The target is a pilus assembly protein from Moraxellaceae: MQPPRPGGIINFPIREISNLQSCYMPFVLGGGLFIPSNRPVVLGDDVFVVTSLPESSERIPLTGKVIWISHRASGTRPAGFAIQLLGEEGIKFKNAAEKLLVGKLSSANPTFTL

The starting binder is a nanobody, with both chains numbered sequentially: QVKLEESGGGLVQAGGSLRLSCAASERLDDSYAMAWFRQAPGAEREFVAVILLSDDETYYADSVKGRFTISRDNAKVTVYLQMNNLKREDTAVYFCAVIRDSEYTSRGERSWYWGQGTQVTVSS

A model of the two together, with the target as the first chain:
């Protein structure tokens, strides 16, 4: 028996640098984040995410807008959706994520958004 | 559909306090979260605080941590925002929102409901 999940709040802790590299989208204005999920979302919807970055226990509240949806898992790419990060919390997350990913953002490594 | 009514806004001097209230039109179960957002003139709407109805876990924007407290009435589905040590940059229209986990919504139901907003103006 699974307890109900709270009202549209997405818990998405990012524990490893490799996971951050897979989910972070540097090409999105303001930064982007791909969230593996089977949640039904609609393009343009607001979402609220509580995340954390590798090597920190700080829980980070983020607001984003859905900009892309992957409806089914395909090969190594999970189903989910991408958000454009918004507001002051989004800028803080973007800066911290890019600092952790120094030298990795232009890598040929596959991400979940292809 | 859930309707939200904010109250408690007004004019206050810097350093002062206000308490905002938001009443939902119906009782909300544990599948909801309740939140405050704000929007200053010429700016984008920004997150302020959220409380999860399932376990009362709270999150705050960095700009308000230590000054603002979100809480709720256990039985009446009212959310509060206690705002202390107010600053001029806190001047904004404050919006109440309720958010339901999308896994509990039928197709076609909205997961976000917004109030009309209440003005908070902080003078020096």
């Amino acid at each position: 028996m699974q307890p109900p999940r709270p009202g549209g709040i997405i818990n998405f802790p990012i524990r490893e640098i490799s996971n951050l590299q897979s989910c972070y989208m540097p090409f999105v204005l303001g930064g982007g984040l791909f969230i593996p999920s089977n949640r039904p979302v609609v393009l343009g919807d607001d979402v609220f995410v509580v995340t954390s970055l590798p090597e920190s226990s700080e829980r980070i509240p983020l607001t984003g807008k859905v900009i892309w949806i992957s409806h089914r898992a395909s090969g190594t790419r999970p189903a989910g959706f991408a958000i454009q990060l918004l507001g002051e919390e989004g800028i803080k997350f973007k800066n911290a994520a890019e600092k952790l990913l120094v030298g990795k953002l232009s890598s040929a490594n596959p991400t979940f958004t292809l | 559909q859930v309707k939200l009514e904010e109250s408690g806004g007004g004019l206050v001097q810097a350093g002062g306090s206000l308490r905002l209230s938001c009443a939902a039109s119906e009782r909300l179960d544990d599948s909801y979260a309740m939140a405050w957002f704000r929007q200053a003139p010429g700016a984008e709407r920004e997150f302020v605080a959220v409380i999860l109805l399932s376990d009362d876990e709270t999150y705050y924007a960095d700009s308000v941590k230590g000054r603002f407290t979100i809480s709720r009435d256990n039985a009446k589905v009212t959310v509060y925002l206690q705002m202390n040590n107010l600053k001029r940059e806190d001047t904004a229209v404050y919006f109440c929102a309720v958010i339901r986990d999308s896994e509990y919504t039928s197709r076609g139901e909205r997961s976000w409901y917004w109030g009309q907003g209440t003005q908070v103006t902080v003078s020096s």

All structures and changes in binding described here come from computation, not experiment.

## Design 1: L52S

L52S replaces a CDR2 leucine that rests against target P6 and I9. With this edit included, the binder is predicted to outbind the starting design by a wide margin. The serine only grazes target G7 and I9, but binder S31 gains a backbone hydrogen bond with target G8, and binder A33 settles against that glycine. A smaller side chain probably lets this target loop come closer. L52S is carried forward.

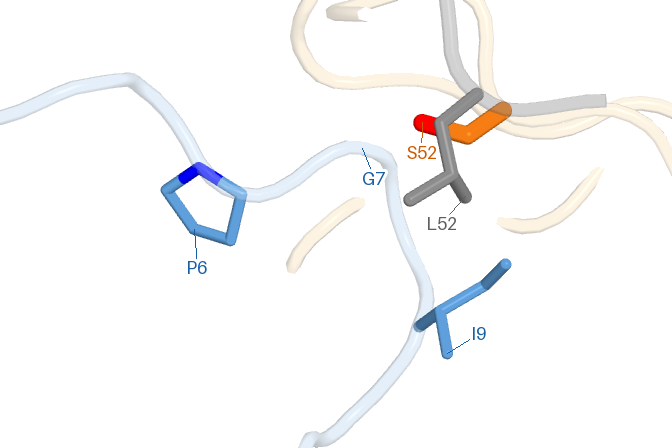
L52S beside target P6, G7 and I9, with the old side chain gray, the new one orange and target residues blue. These views use one predicted model apiece and draw its polar contacts as dashes; only those that persist from model to model count as bonds in the text.

## Design 2: S102L and Y104T

In CDR3, S102 touches target P40 and hydrogen-bonds to its backbone, while Y104 has no consistent contact. The edits S102L and Y104T are made, and the predicted outcome is a steep decline from the best design so far. The leucine merely brushes target R39 and P40, and binder R110 loses its salt bridge to target D45. Leucine cannot supply serine's side-chain hydrogen bond, though either edit could be responsible.

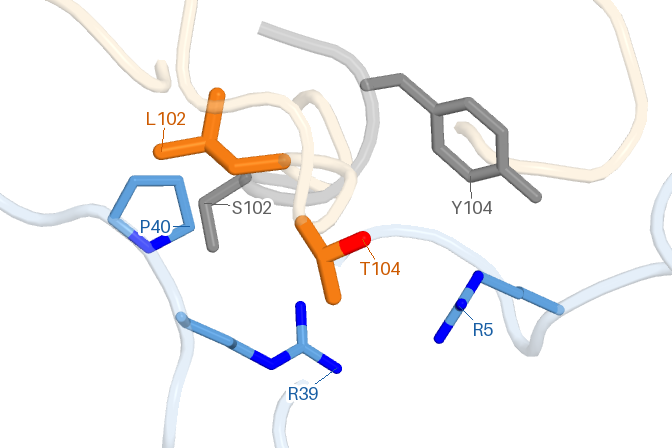
S102L and Y104T with target R5, R39 and P40.

## Design 3: Y104P

Y104P alters the same CDR3 tyrosine, which has no lasting partner on the target. Swapping it in is expected to leave a weaker binder. The proline reaches target P40, but contacts vanish between binder A33 and target G8, binder F47 and target E89, and binder R110 and target D45. Proline may bend CDR3 unfavorably here.

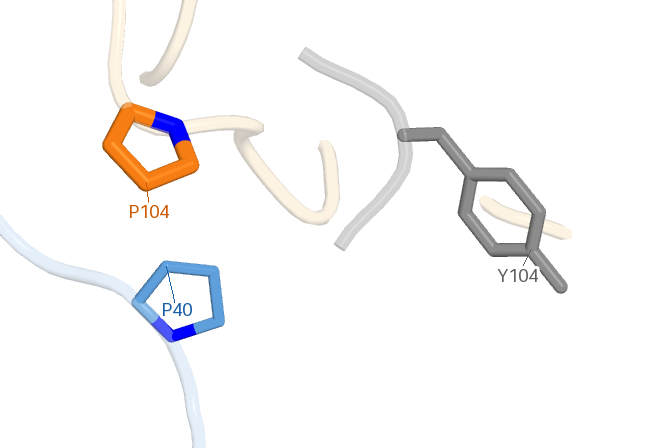
Y104P near target P40, with the old binder laid onto the new pose.

## Design 4: S102P

S102P removes the CDR3 hydroxyl beside the backbone of target P40. Introducing it raises predicted affinity. The proline lies against target R39 and V41, and new hydrogen bonds join binder D30 to target G7 and binder S54 to target P6, although the binder's R110 salt bridge is lost. The ring likely holds CDR3 in a shape that suits this surface. S102P is kept.

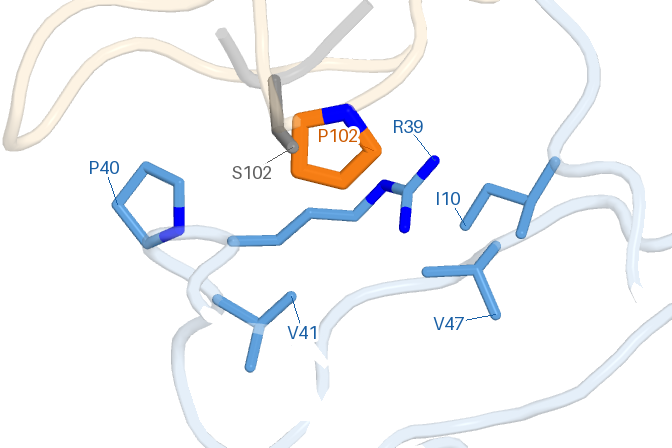
S102P among target I10, R39, P40, V41 and V47.

## Design 5: D30S and S54A

D30 in CDR1 makes a backbone hydrogen bond with target G7, and S54 in CDR2 bonds to the backbone of target P6. Here D30S and S54A are examined, and modelled binding is essentially unaffected. Both new residues only skim the target loop, while binder P102 gains contact with target I10. The lost bonds seem dispensable or offset. Neither edit is kept.

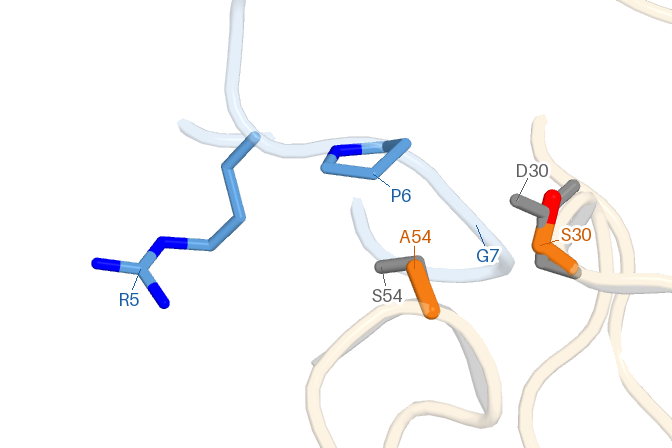
D30S and S54A beside target R5, P6 and G7.

## Design 6: V50P

V50P changes a CDR2 valine nestled against target I9 and F48. As long as it is included, the binder is predicted to fall far short of the best design so far. The proline still meets target F48 but loses I9, and binder A33 parts from target G8. Lacking a backbone NH, proline probably distorts the strand supporting this hydrophobic contact.

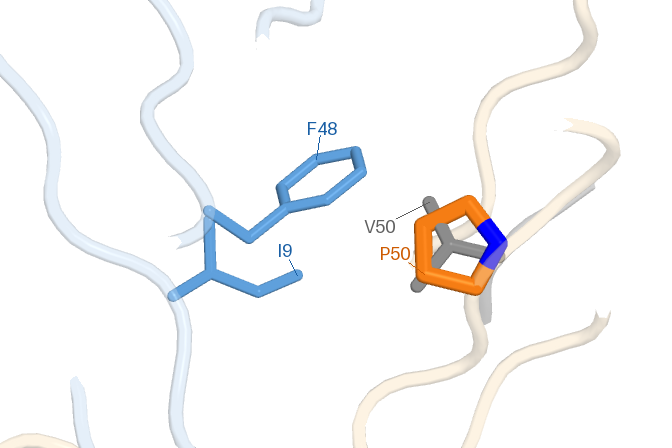
V50P with target I9 and F48.

## Design 7: D30L and Y59R

Binder D30 bonds to the backbone of target G7. Binder Y59, in CDR2, lies against target I9, V50, R59 and P61 and hydrogen-bonds to that arginine. The edits D30L and Y59R bring a large decline in predicted binding. The leucine hardly reaches the target, and the new arginine retains only target R59, itself positive. Losing the aromatic ring is the likelier cause, but the edits are not separated.

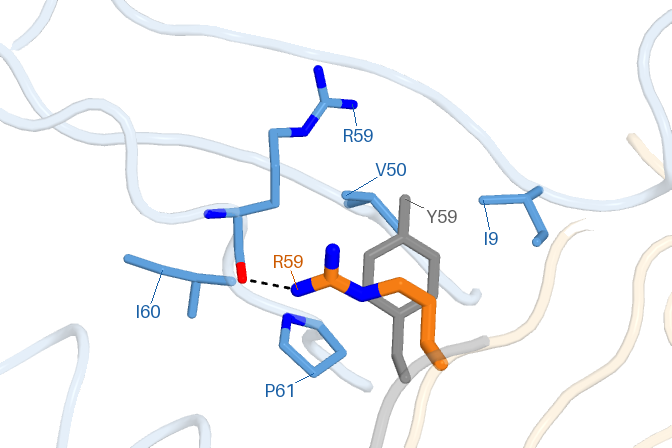
Y59R among target I9, V50, R59, I60 and P61.

## Design 8: P102E

P102E replaces the CDR3 proline resting on target R39 and V41. Swapping it in is expected to leave a much weaker binder. The glutamate gives up those contacts and sits near target D45, another negative charge. Lost packing and loop rigidity probably contribute, perhaps along with repulsion.

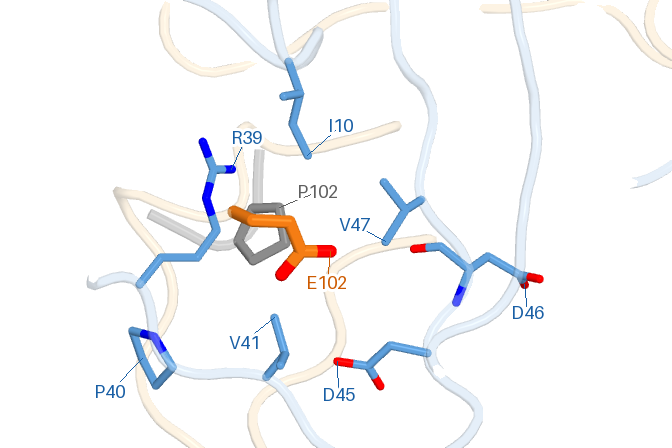
P102E with target I10, R39, V41 and D45.

## Design 9: E57D

E57D shortens a CDR2 side chain that forms a salt bridge with target R59. Introducing it keeps predicted affinity about level. The aspartate pairs with target R5 as well as R59, while binder D30 loses its bond to target G7. Either acid appears able to serve these flexible arginines. The best design so far retains E57.

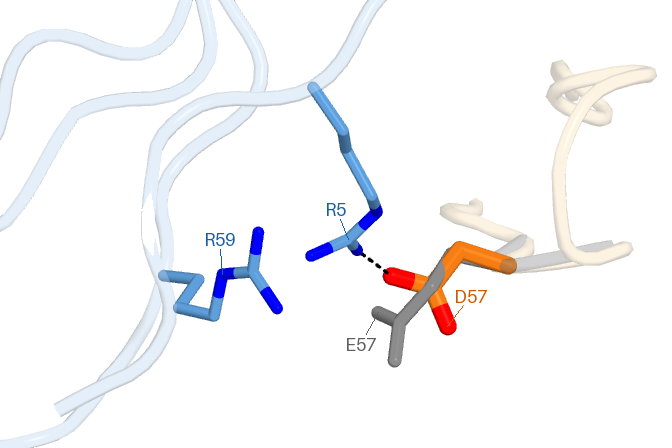
E57D with target R5 and R59.

## Design 10: A33H

A33 in CDR1 sits against target G8. Here A33H is examined, and predicted binding is greatly diminished. The variant cannot be placed reliably on the target, so its contacts are unknown. A histidine ring probably does not fit where a methyl group meets the target's backbone.

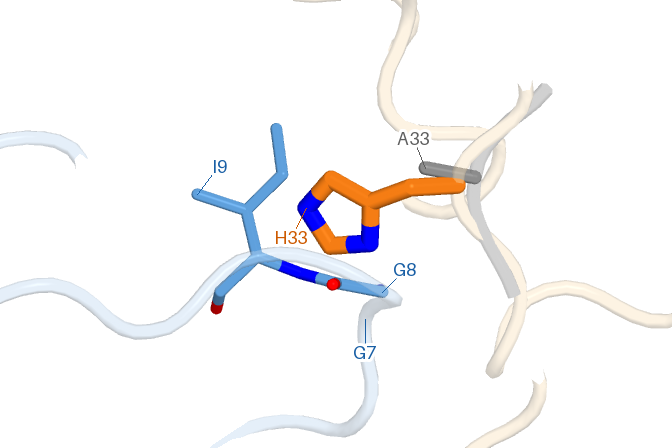
A33H near target G7, G8 and I9, with the variant laid onto the earlier design's pose.

## Design 11: D30K

D30K reverses the charge of the CDR1 residue whose backbone bonds with target G7. With it included, the binder is predicted to track the best design so far closely. The lysine only grazes target P6 and G7, and binder S54 loses its bond to target P6. Charge seems to matter little at this peripheral position. The edit is set aside.

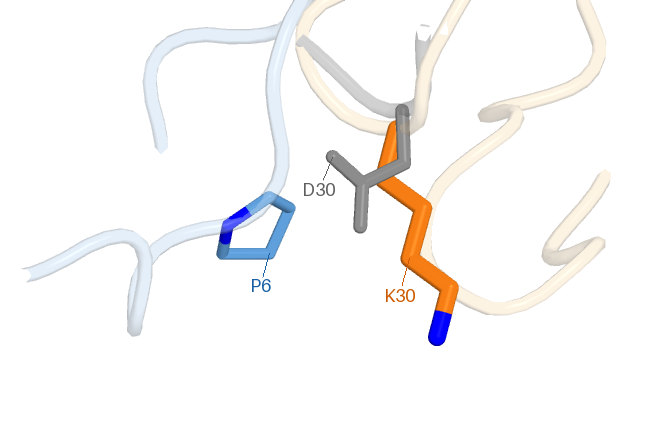
D30K near target P6.

## Design 12: Y32F and A33H

In CDR1, Y32 lightly brushes target G7 and G8, and A33 rests on G8. The edits Y32F and A33H are made, and the predicted outcome is a sharp decline. Again, no dependable pose emerges. A33H alone behaves similarly, so Y32F evidently offers no rescue, and its own effect remains unknown.

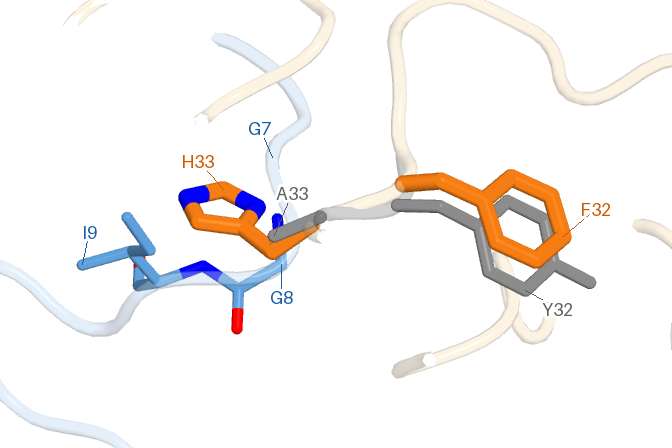
Y32F and A33H near target G7, G8 and I9, with the variant laid onto the earlier design's pose.

## Design 13: E103I and Y104M

In the best design so far, CDR3's E103 forms a salt bridge with target R39, while Y104 touches target P6 and bonds to the backbone of target R5. Swapping in E103I and Y104M is expected to weaken binding. Both new side chains lie against target P6, but those polar interactions disappear. Hydrophobic contact seems a poor substitute here, though neither edit is isolated.

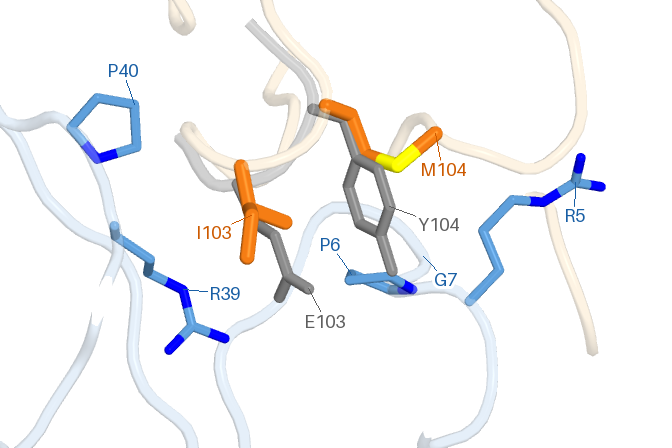
E103I and Y104M with target R5, P6, R39 and P40.

## Design 14: D55N and P102E

D55 in CDR2 forms a salt bridge with target R5, and P102 in CDR3 meets target R39 and V41. Introducing D55N and P102E lowers predicted affinity greatly. Neither replacement holds a consistent contact. P102E alone causes a large drop, so this design says little about neutralizing binder D55.

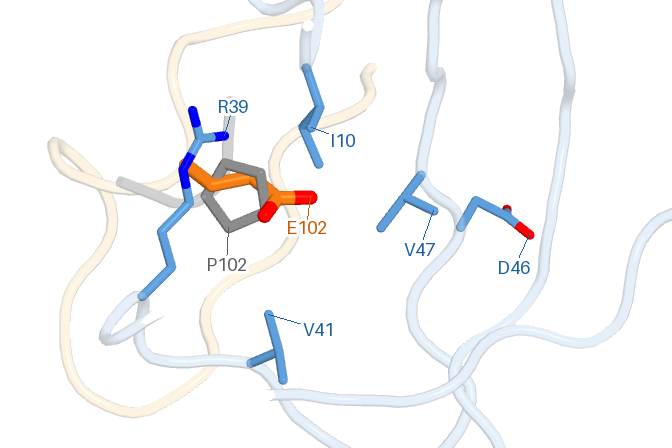
P102E with target I10, R39, V41, D46 and V47.

## Design 15: D30R and W112F

Binder D30 bonds to the backbone of target G7. W112, in CDR3, covers target D46, V47 and F48 and hydrogen-bonds to the D46 backbone. Here D30R and W112F are examined, and predicted binding is enhanced. The arginine only skims target R5 and G7, while the phenylalanine keeps the packing without the hydrogen bond. Binder R110 regains its salt bridge to target D45, and binder P102 reaches target I10.

The smaller ring may let CDR3 seat more closely. The neutral result for D30K also points toward W112F, but neither edit is tested alone. Both are carried forward.

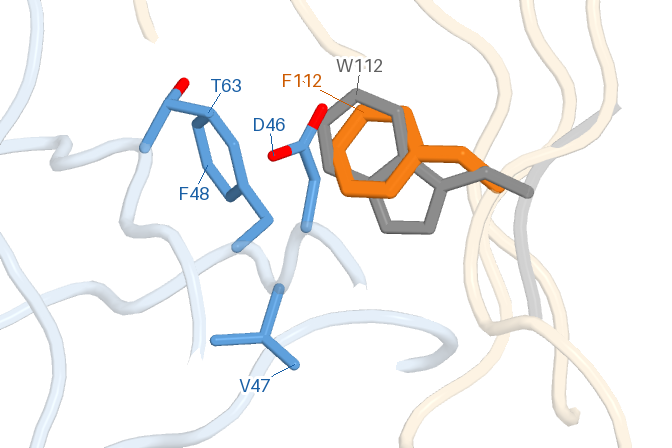
W112F against target D46, V47, F48 and T63.

## Design 16: D101S and Y104P

In CDR3, D101 touches target G8 and forms a salt bridge with target R39, while Y104 now only brushes target R5. With D101S and Y104P included, the binder is predicted to underperform the best design so far badly. The pose shifts, neither new residue keeps a contact, and binder P102 leaves target I10 and R39. The lost salt bridge may matter, but Y104P is also unfavorable alone in design 3.

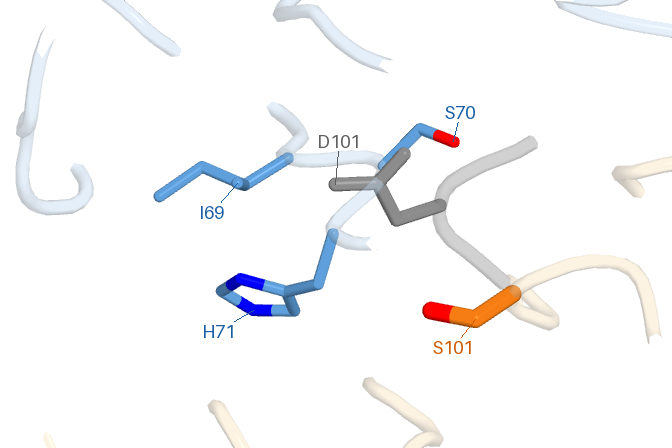
D101S with target I69, S70 and H71, the old binder laid onto the new pose.

## Design 17: R30P and S54A

Binder R30 grazes target R5 and G7, and binder S54 bonds to their backbones. The edits R30P and S54A are made, and predicted binding is essentially unchanged. Both replacements make only light contact, while binder A33 gains a backbone hydrogen bond with target G7, possibly compensating. Neither edit is kept.

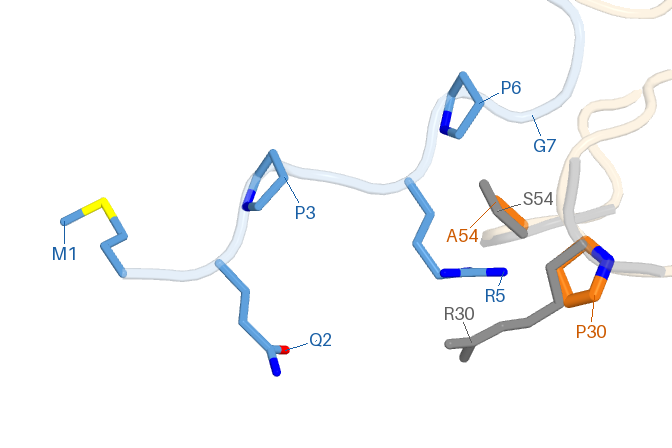
R30P and S54A near target R5, P6 and G7.

## What the predictions favor

The overall best is design 15, which carries D30R, L52S, S102P and W112F and is predicted to bind far better than the start: QVKLEESGGGLVQAGGSLRLSCAASERLDRSYAMAWFRQAPGAEREFVAVISLSDDETYYADSVKGRFTISRDNAKVTVYLQMNNLKREDTAVYFCAVIRDPEYTSRGERSFYWGQGTQVTVSS

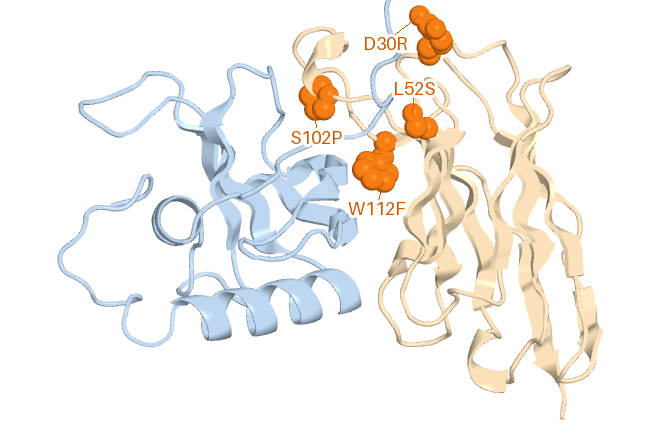
The final complex, with the target pale blue, the binder pale orange and side chains differing from the start as orange spheres.

Against the target's P6 to I9 loop, the predictions favor small side chains that allow a close backbone approach: alanine at binder position 33 and serine at 52. Binder positions 30 and 54, nearby, appear more tolerant.

The hydrophobic surface around target V47, F48, V50 and P61 is served by binder F47, V50, Y59, I99 and F112, which argues for retaining aromatic and branched nonpolar side chains there. At binder position 102, proline is favored, fitting against target I10, R39 and V41.

Complementary charges complete the modelled interface. Binder D101 and E103 pair with target R39, and E103 also reaches target R5. Either acid at binder position 57 suits target R59, while binder D62 meets target K92 and binder R110 meets target D45.

The clearest things to avoid in the binder are histidine at 33, proline at 50 or 104, and glutamate at 102. Combined edits also caution, less conclusively, against replacing its Y59 with arginine or removing its acids at 101 and 103.